The surface this nanobody covers on its target, a core-binding (CB) domain-containing protein from Kiritimatiellales, is made of helices and the loops beside them. It mixes aromatic and aliphatic side chains with charges of both signs. All structures and binding effects described here are computed, and none has been measured.

Target sequence: MAKEHVKRKMSGKEQVFWGKYAEKLAKYGVSGRNAEWHVRRAQEFVYGLDGLKLNAVSSAYLDSYLDVLGRTPGFKVWQLRQVIYALRILFLEMTELDWPAAYDWKKGSGRLIRHFGIQLPWQAVF

Starting nanobody: EVQLVESGGGLVQAGGSLRLSCAASGFTVSGYGMYWYRQAPGKEREWVAAILRNGRTHYADSVKGRFTISRDNSKNTVYLQMNSLKPEDTAVYYCNVGLGGRENFADDYWGQGTQVTVSS

Numbering runs sequentially along each chain, without an antibody scheme. On the target, Lys13, Glu14, Phe17, Trp18, Val46 and Tyr47 form a helical patch, with Arg8 nearby. A loop from Asp50 to Lys53 leads on to Leu54, Ala56 and Tyr61. The binder's CDR3 spans both regions, while CDR1, CDR2 and the framework meet the loop and the residues beyond it. Every substitution is in the binder, and each variant is built on the current lead, initially the starting nanobody.

## Variant 1: positions 54 and 104

Against the target, Asn54→Gly/Asn104→Phe makes for a worse binder in the prediction. In the lead, Asn54 of CDR2 hydrogen-bonds to target Asp50. Asn104 of CDR3 bonds to the backbone of target Leu52 and Leu54 and lies against Lys53 and Leu54. Neither replacement has a side chain that can make these bonds, but the variant cannot be placed reliably and the two effects cannot be separated.

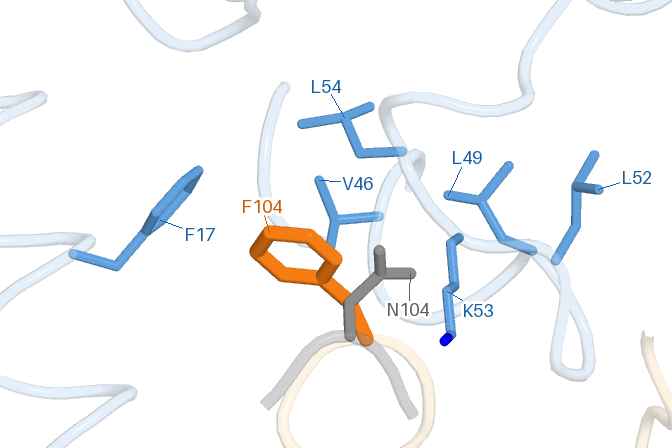
Asn104→Phe near target Leu52, Lys53 and Leu54, with the old side chain in gray, the new one in orange and target residues in blue. Throughout, dashed lines are the polar contacts of just the one model drawn; the text counts only contacts that most of the models share.

## Variant 2: position 102

The computed binding verdict on Arg102→Gly is that it worsens. This CDR3 arginine forms a salt bridge with target Glu14 and rests on Tyr47, though it also sits near the like charge of Arg8. No dependable pose emerges with glycine. Losing the favorable contacts, and perhaps loosening the loop, probably outweighs any relief from repulsion.

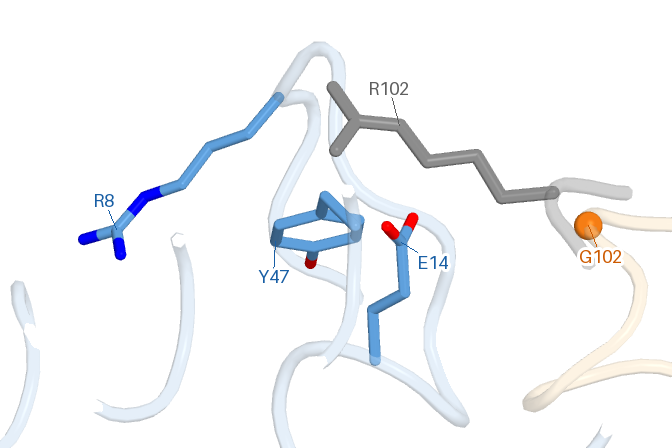
Arg102→Gly with target Arg8, Glu14 and Tyr47.

## Variant 3: position 107

With Asp107→Ser in place, the binder is predicted to outbind the current lead. The CDR3 aspartate pairs with target Lys13, whereas serine only grazes it. The contacts do not explain the gain, though they suggest that this salt bridge is dispensable here. The variant becomes the lead.

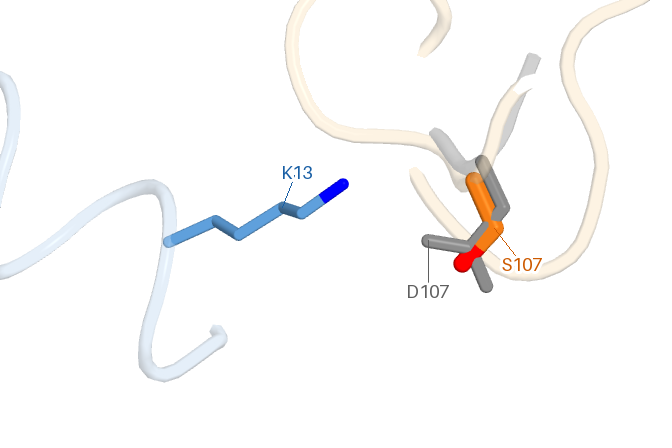
Asp107→Ser beside target Lys13.

## Variant 4: position 103

In terms of modelled binding, Glu103→Asn leaves the binder inferior to the current lead. Glu103, in CDR3, lies against Gly51 of the target loop, and the variant's placement is uncertain. Asparagine is shorter and uncharged, so either reach or charge could matter, but that modest contact does not say which.

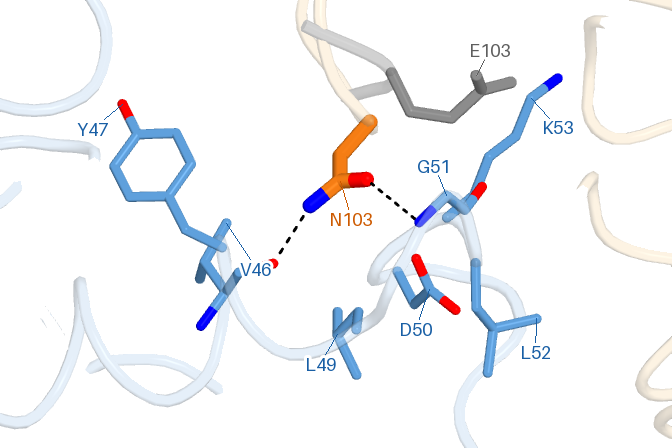
Glu103→Asn by the target loop around Asp50, Gly51 and Lys53.

## Variant 5: positions 104 and 105

The predicted outcome of Asn104→Asp/Phe105→Pro for engagement of the target is a large loss. Phe105, in CDR3, normally nestles among target Lys13, Glu14, Phe17, Val46 and Tyr47. Proline lacks its aromatic ring and constrains the backbone, while aspartate lacks the amide with which Asn104 can donate hydrogen bonds to the target backbone. Either change could be responsible, and the model settles on no trustworthy complex.

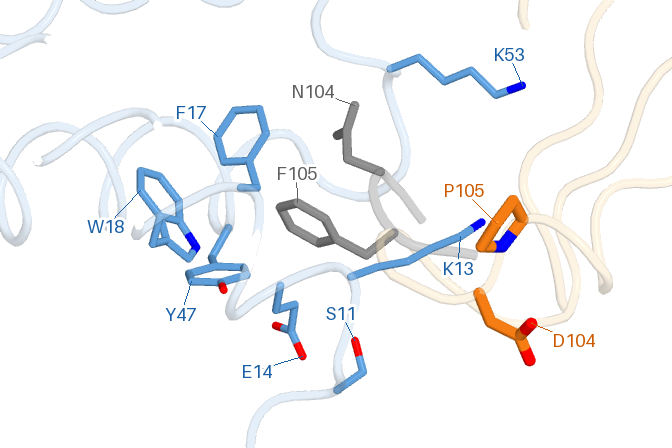
Asn104→Asp/Phe105→Pro laid onto the earlier design's pose, with target Lys13, Phe17, Tyr47 and Lys53.

## Variant 6: positions 102 and 104

Arg102→Ile/Asn104→Gln is expected to make a worse binder against this target. Isoleucine only brushes target Arg8 and Glu14, giving up the salt bridge and the contact with Tyr47. Glutamine keeps the bond to the backbone of target Leu54 and reaches Val46, but loses the bond to Leu52. Both positions shed a polar interaction, so the cost cannot be assigned to one.

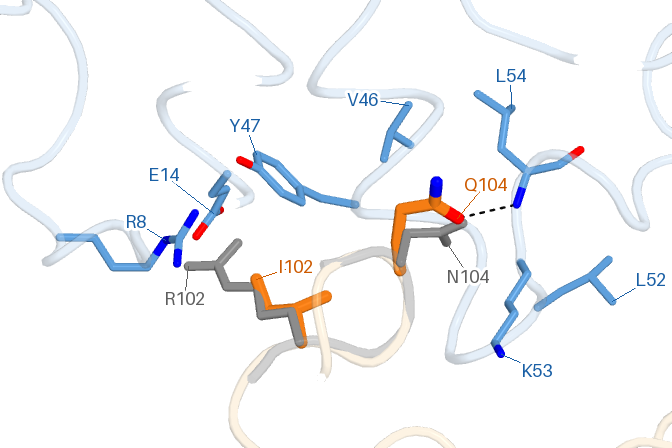
Arg102→Ile/Asn104→Gln with the old binder laid onto the new pose, near target Glu14, Tyr47, Leu52 and Leu54.

## Variant 7: positions 35 and 105

For Tyr35→Gln/Phe105→Tyr, the computed verdict is much worsened binding. Tyr35, in CDR1, hydrogen-bonds to the backbone of target Gly51 and leans on Lys53. Glutamine removes that ring, while tyrosine at 105 adds a hydroxyl where the target offers largely nonpolar packing. Burying it could be costly, but with paired changes and no reliable pose this remains conjecture.

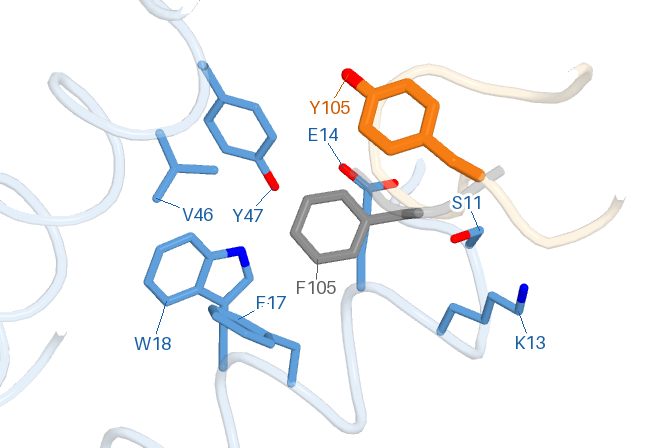
Phe105→Tyr laid onto the earlier design's pose, among target Phe17, Trp18, Val46 and Tyr47.

## Variant 8: positions 35 and 107

With Tyr35→Asp/Ser107→Asp, the modelled binder appears to outbind the current lead by a wide margin. Asp35 trades the tyrosine's contacts for a salt bridge with target Lys53, and the binder's Asp108 lets go of that lysine. Asp107 restores the bridge to target Lys13.

Because position 107 is back to its original residue, this variant differs from the starting nanobody only by Tyr35→Asp. That substitution therefore accounts for the gain over the start, presumably by giving Lys53 a better-placed partner. This variant is the new lead.

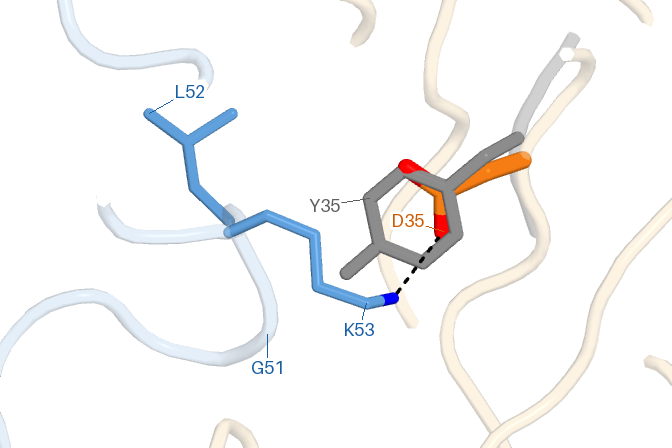
Tyr35→Asp with target Gly51, Leu52 and Lys53.

## Variant 9: positions 104 and 106

For binding the target, Asn104→Ser/Ala106→Ser is predicted to be inferior to the current lead. The shorter Ser104 still bonds to the backbone of target Leu54, but no longer to Leu52. Ala106, also in CDR3, has a backbone hydrogen bond to target Lys13, which fades to a faint contact with serine.

Elsewhere, the binder's Asp35 loses target Lys53, which meets binder Tyr37 and Asp108 instead, and Glu103 leaves target Gly51. Small changes in CDR3 thus seem able to disturb contacts well beyond their own positions.

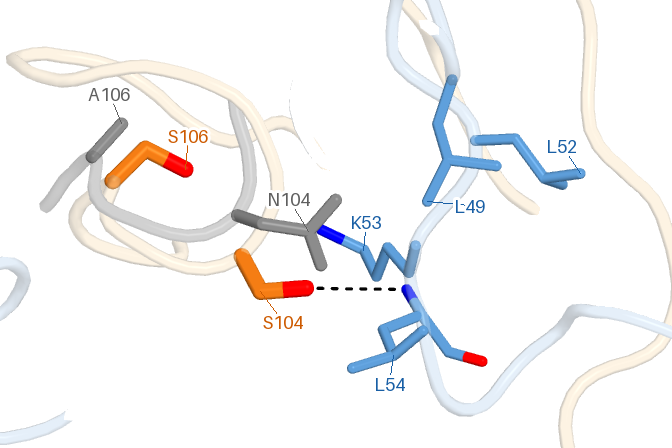
Asn104→Ser/Ala106→Ser with target Leu49, Leu52, Lys53 and Leu54.

## Variant 10: position 54

Asn54→Gln brings essentially no change in computed engagement of the target. In this lead, Asn54 makes only glancing contact with target Asp50, and the longer amide does the same. The position appears peripheral, and the lead keeps asparagine.

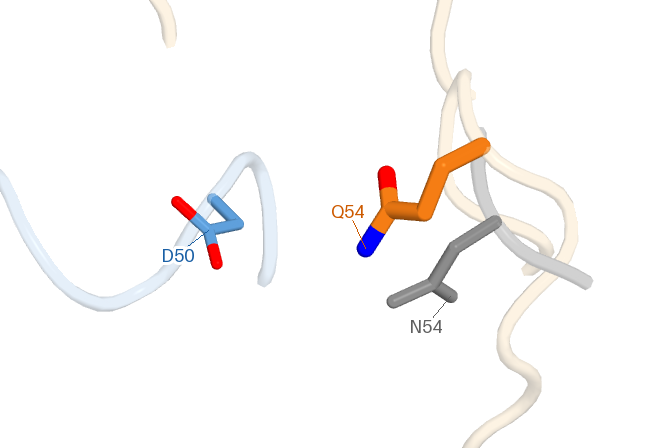
Asn54→Gln near target Asp50.

## Variant 11: position 35

Against the target, Asp35→Ser yields a binder predicted to be worse. The salt bridge with target Lys53 disappears, and serine finds no lasting contact. The binder's Asn96 also loses its hydrogen bond to that lysine. Asp108 pairs with Lys53 again but apparently cannot compensate, which suggests that the location of the negative charge matters.

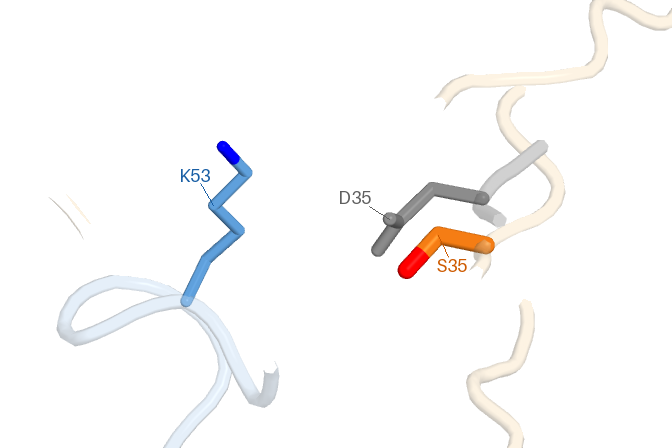
Asp35→Ser beside target Lys53.

## Variant 12: position 105

The verdict on Phe105→Leu is that modelled binding worsens sharply. In the lead, the phenyl ring touches target Trp18 as well as Lys13, Glu14, Phe17, Val46 and Tyr47. Leucine is hydrophobic too, yet gives no convincing pose. Its smaller, branched side chain probably cannot reproduce the fit of a flat ring among these aromatics.

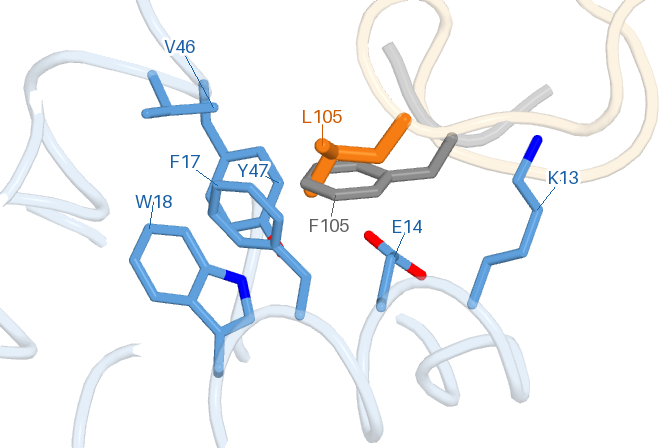
Phe105→Leu among target Phe17, Trp18, Val46 and Tyr47.

## Variant 13: position 105

With Phe105→Trp in place, the binder is expected to fall far short of the current lead. Tryptophan offers an aromatic face to the same helical patch, but the complex cannot be modelled with confidence. The larger indole may be hard to seat without shifting the surrounding CDR3.

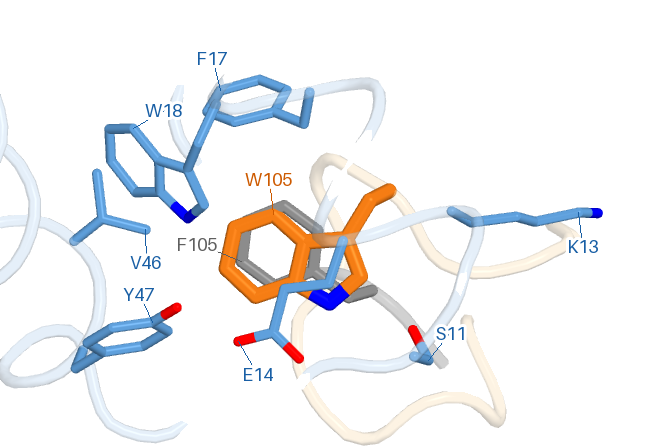
Phe105→Trp with target Lys13, Phe17, Trp18 and Tyr47.

## Variant 14: position 33

In terms of predicted binding, Gly33→Ala makes the binder superior to the current lead. This CDR1 glycine has no persistent contact with the target, whereas the new methyl group rests on target Gly51. Having no side chain, Gly51 allows close approach, and alanine probably fills a small gap there. The substitution is carried forward.

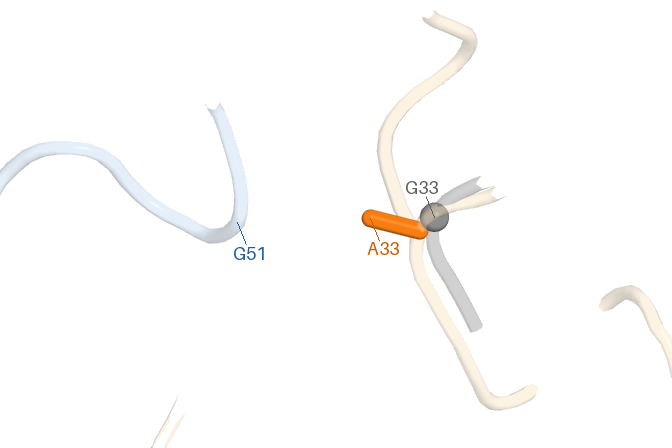
Gly33→Ala next to target Gly51.

## Variant 15: positions 105 and 107

The computed outcome of Phe105→Trp/Asp107→Gln for target engagement is a loss. Here tryptophan does settle against the same target residues as phenylalanine, so the site can hold it. However, Gln107 drops the salt bridge with target Lys13 and makes no regular contact. The binder's Asn104 loses its bond to the backbone of target Leu52, and Ala106 its bond to Lys13, while Asp108 gains a bridge to Lys53.

These changes would fit a CDR3 that shifts to admit the larger ring. Since both Ala33 and Gln107 distinguish this design from variant 13, neither can be credited with making a pose possible.

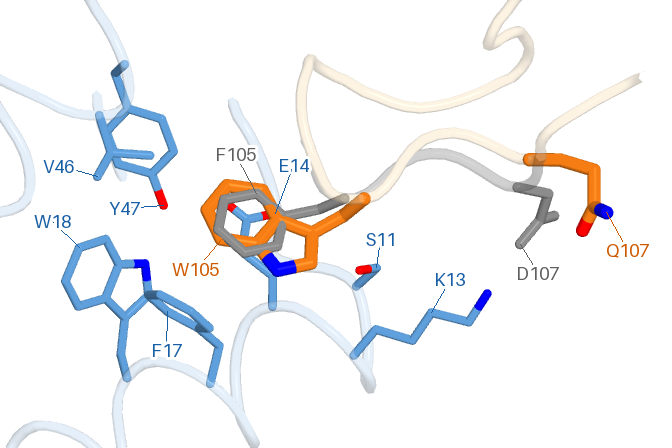
Phe105→Trp/Asp107→Gln with target Lys13, Glu14, Phe17, Trp18 and Tyr47.

## Variant 16: position 105

Phe105→Lys makes for a far worse binder against the target, as modelled. The ring's packing on target Phe17, Trp18, Val46 and Tyr47 is exchanged for a flexible, charged chain, and no credible pose results. Although target Glu14 is close, burying a positive charge beside Lys13 is likely to be unfavorable.

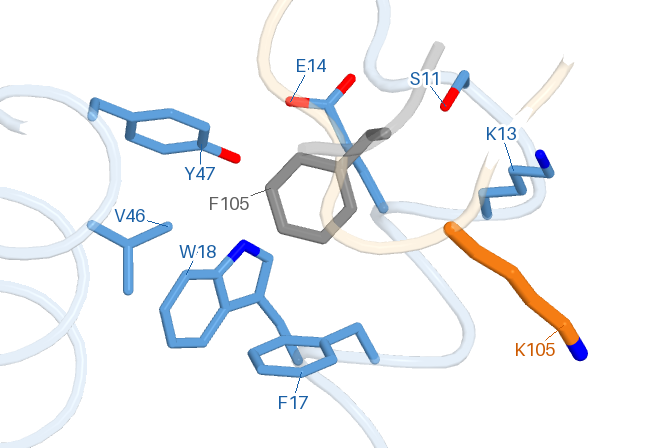
Phe105→Lys laid onto the earlier design's pose, among target Lys13, Glu14, Phe17 and Tyr47.

## What this target wants

The best design overall is variant 14, which differs from the start by Gly33→Ala/Tyr35→Asp. It is predicted to bind far better than the starting nanobody, and its interface is modelled with confidence.

Final nanobody: EVQLVESGGGLVQAGGSLRLSCAASGFTVSGYAMDWYRQAPGKEREWVAAILRNGRTHYADSVKGRFTISRDNSKNTVYLQMNSLKPEDTAVYYCNVGLGGRENFADDYWGQGTQVTVSS

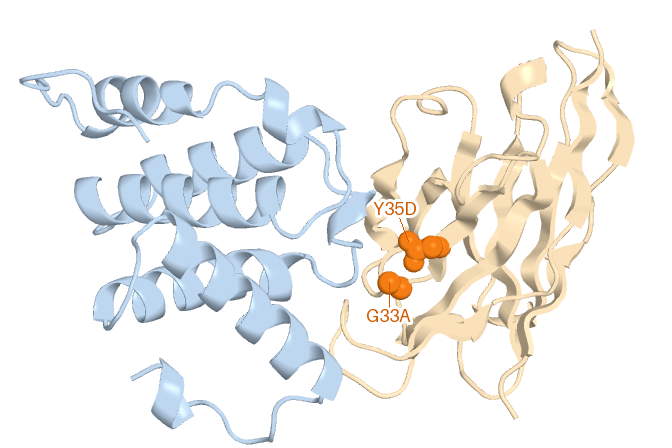
The whole final complex, with the target in pale blue, the binder in pale orange and the side chains that differ from the start as orange spheres.

At the helical patch, the predictions favor phenylalanine at binder position 105. Leucine, tryptophan and lysine each fare far worse on their own, and no paired variant that replaces it improves on the lead. They also favor Arg102, which reaches target Glu14 and Tyr47 despite the nearby Arg8.

At the target loop, the predictions favor aspartate at 35, sharing Lys53 with the binder's Asn96, and a small alanine at 33 against Gly51. Glu103 is preferred to asparagine and, in the final model, bonds to the backbone of Gly51 even with Asp50 close by. Asn104 bonds to the backbone of target Leu52 and Leu54 and seems worth keeping, as does Ala106, although both are only ever changed alongside another residue. The binder's Trp47, Leu52 and His58 complete the interface against target Leu52 and its surroundings, but are untested.

There appears to be more freedom at binder position 54, which accepts glutamine, and at 107, where serine helps in the starting background. The changes to avoid, on these predictions, are altering the ring at 105, stripping the charge from 35, 102 or 103, and disturbing the hydrogen bonds between CDR3 and the target loop's backbone.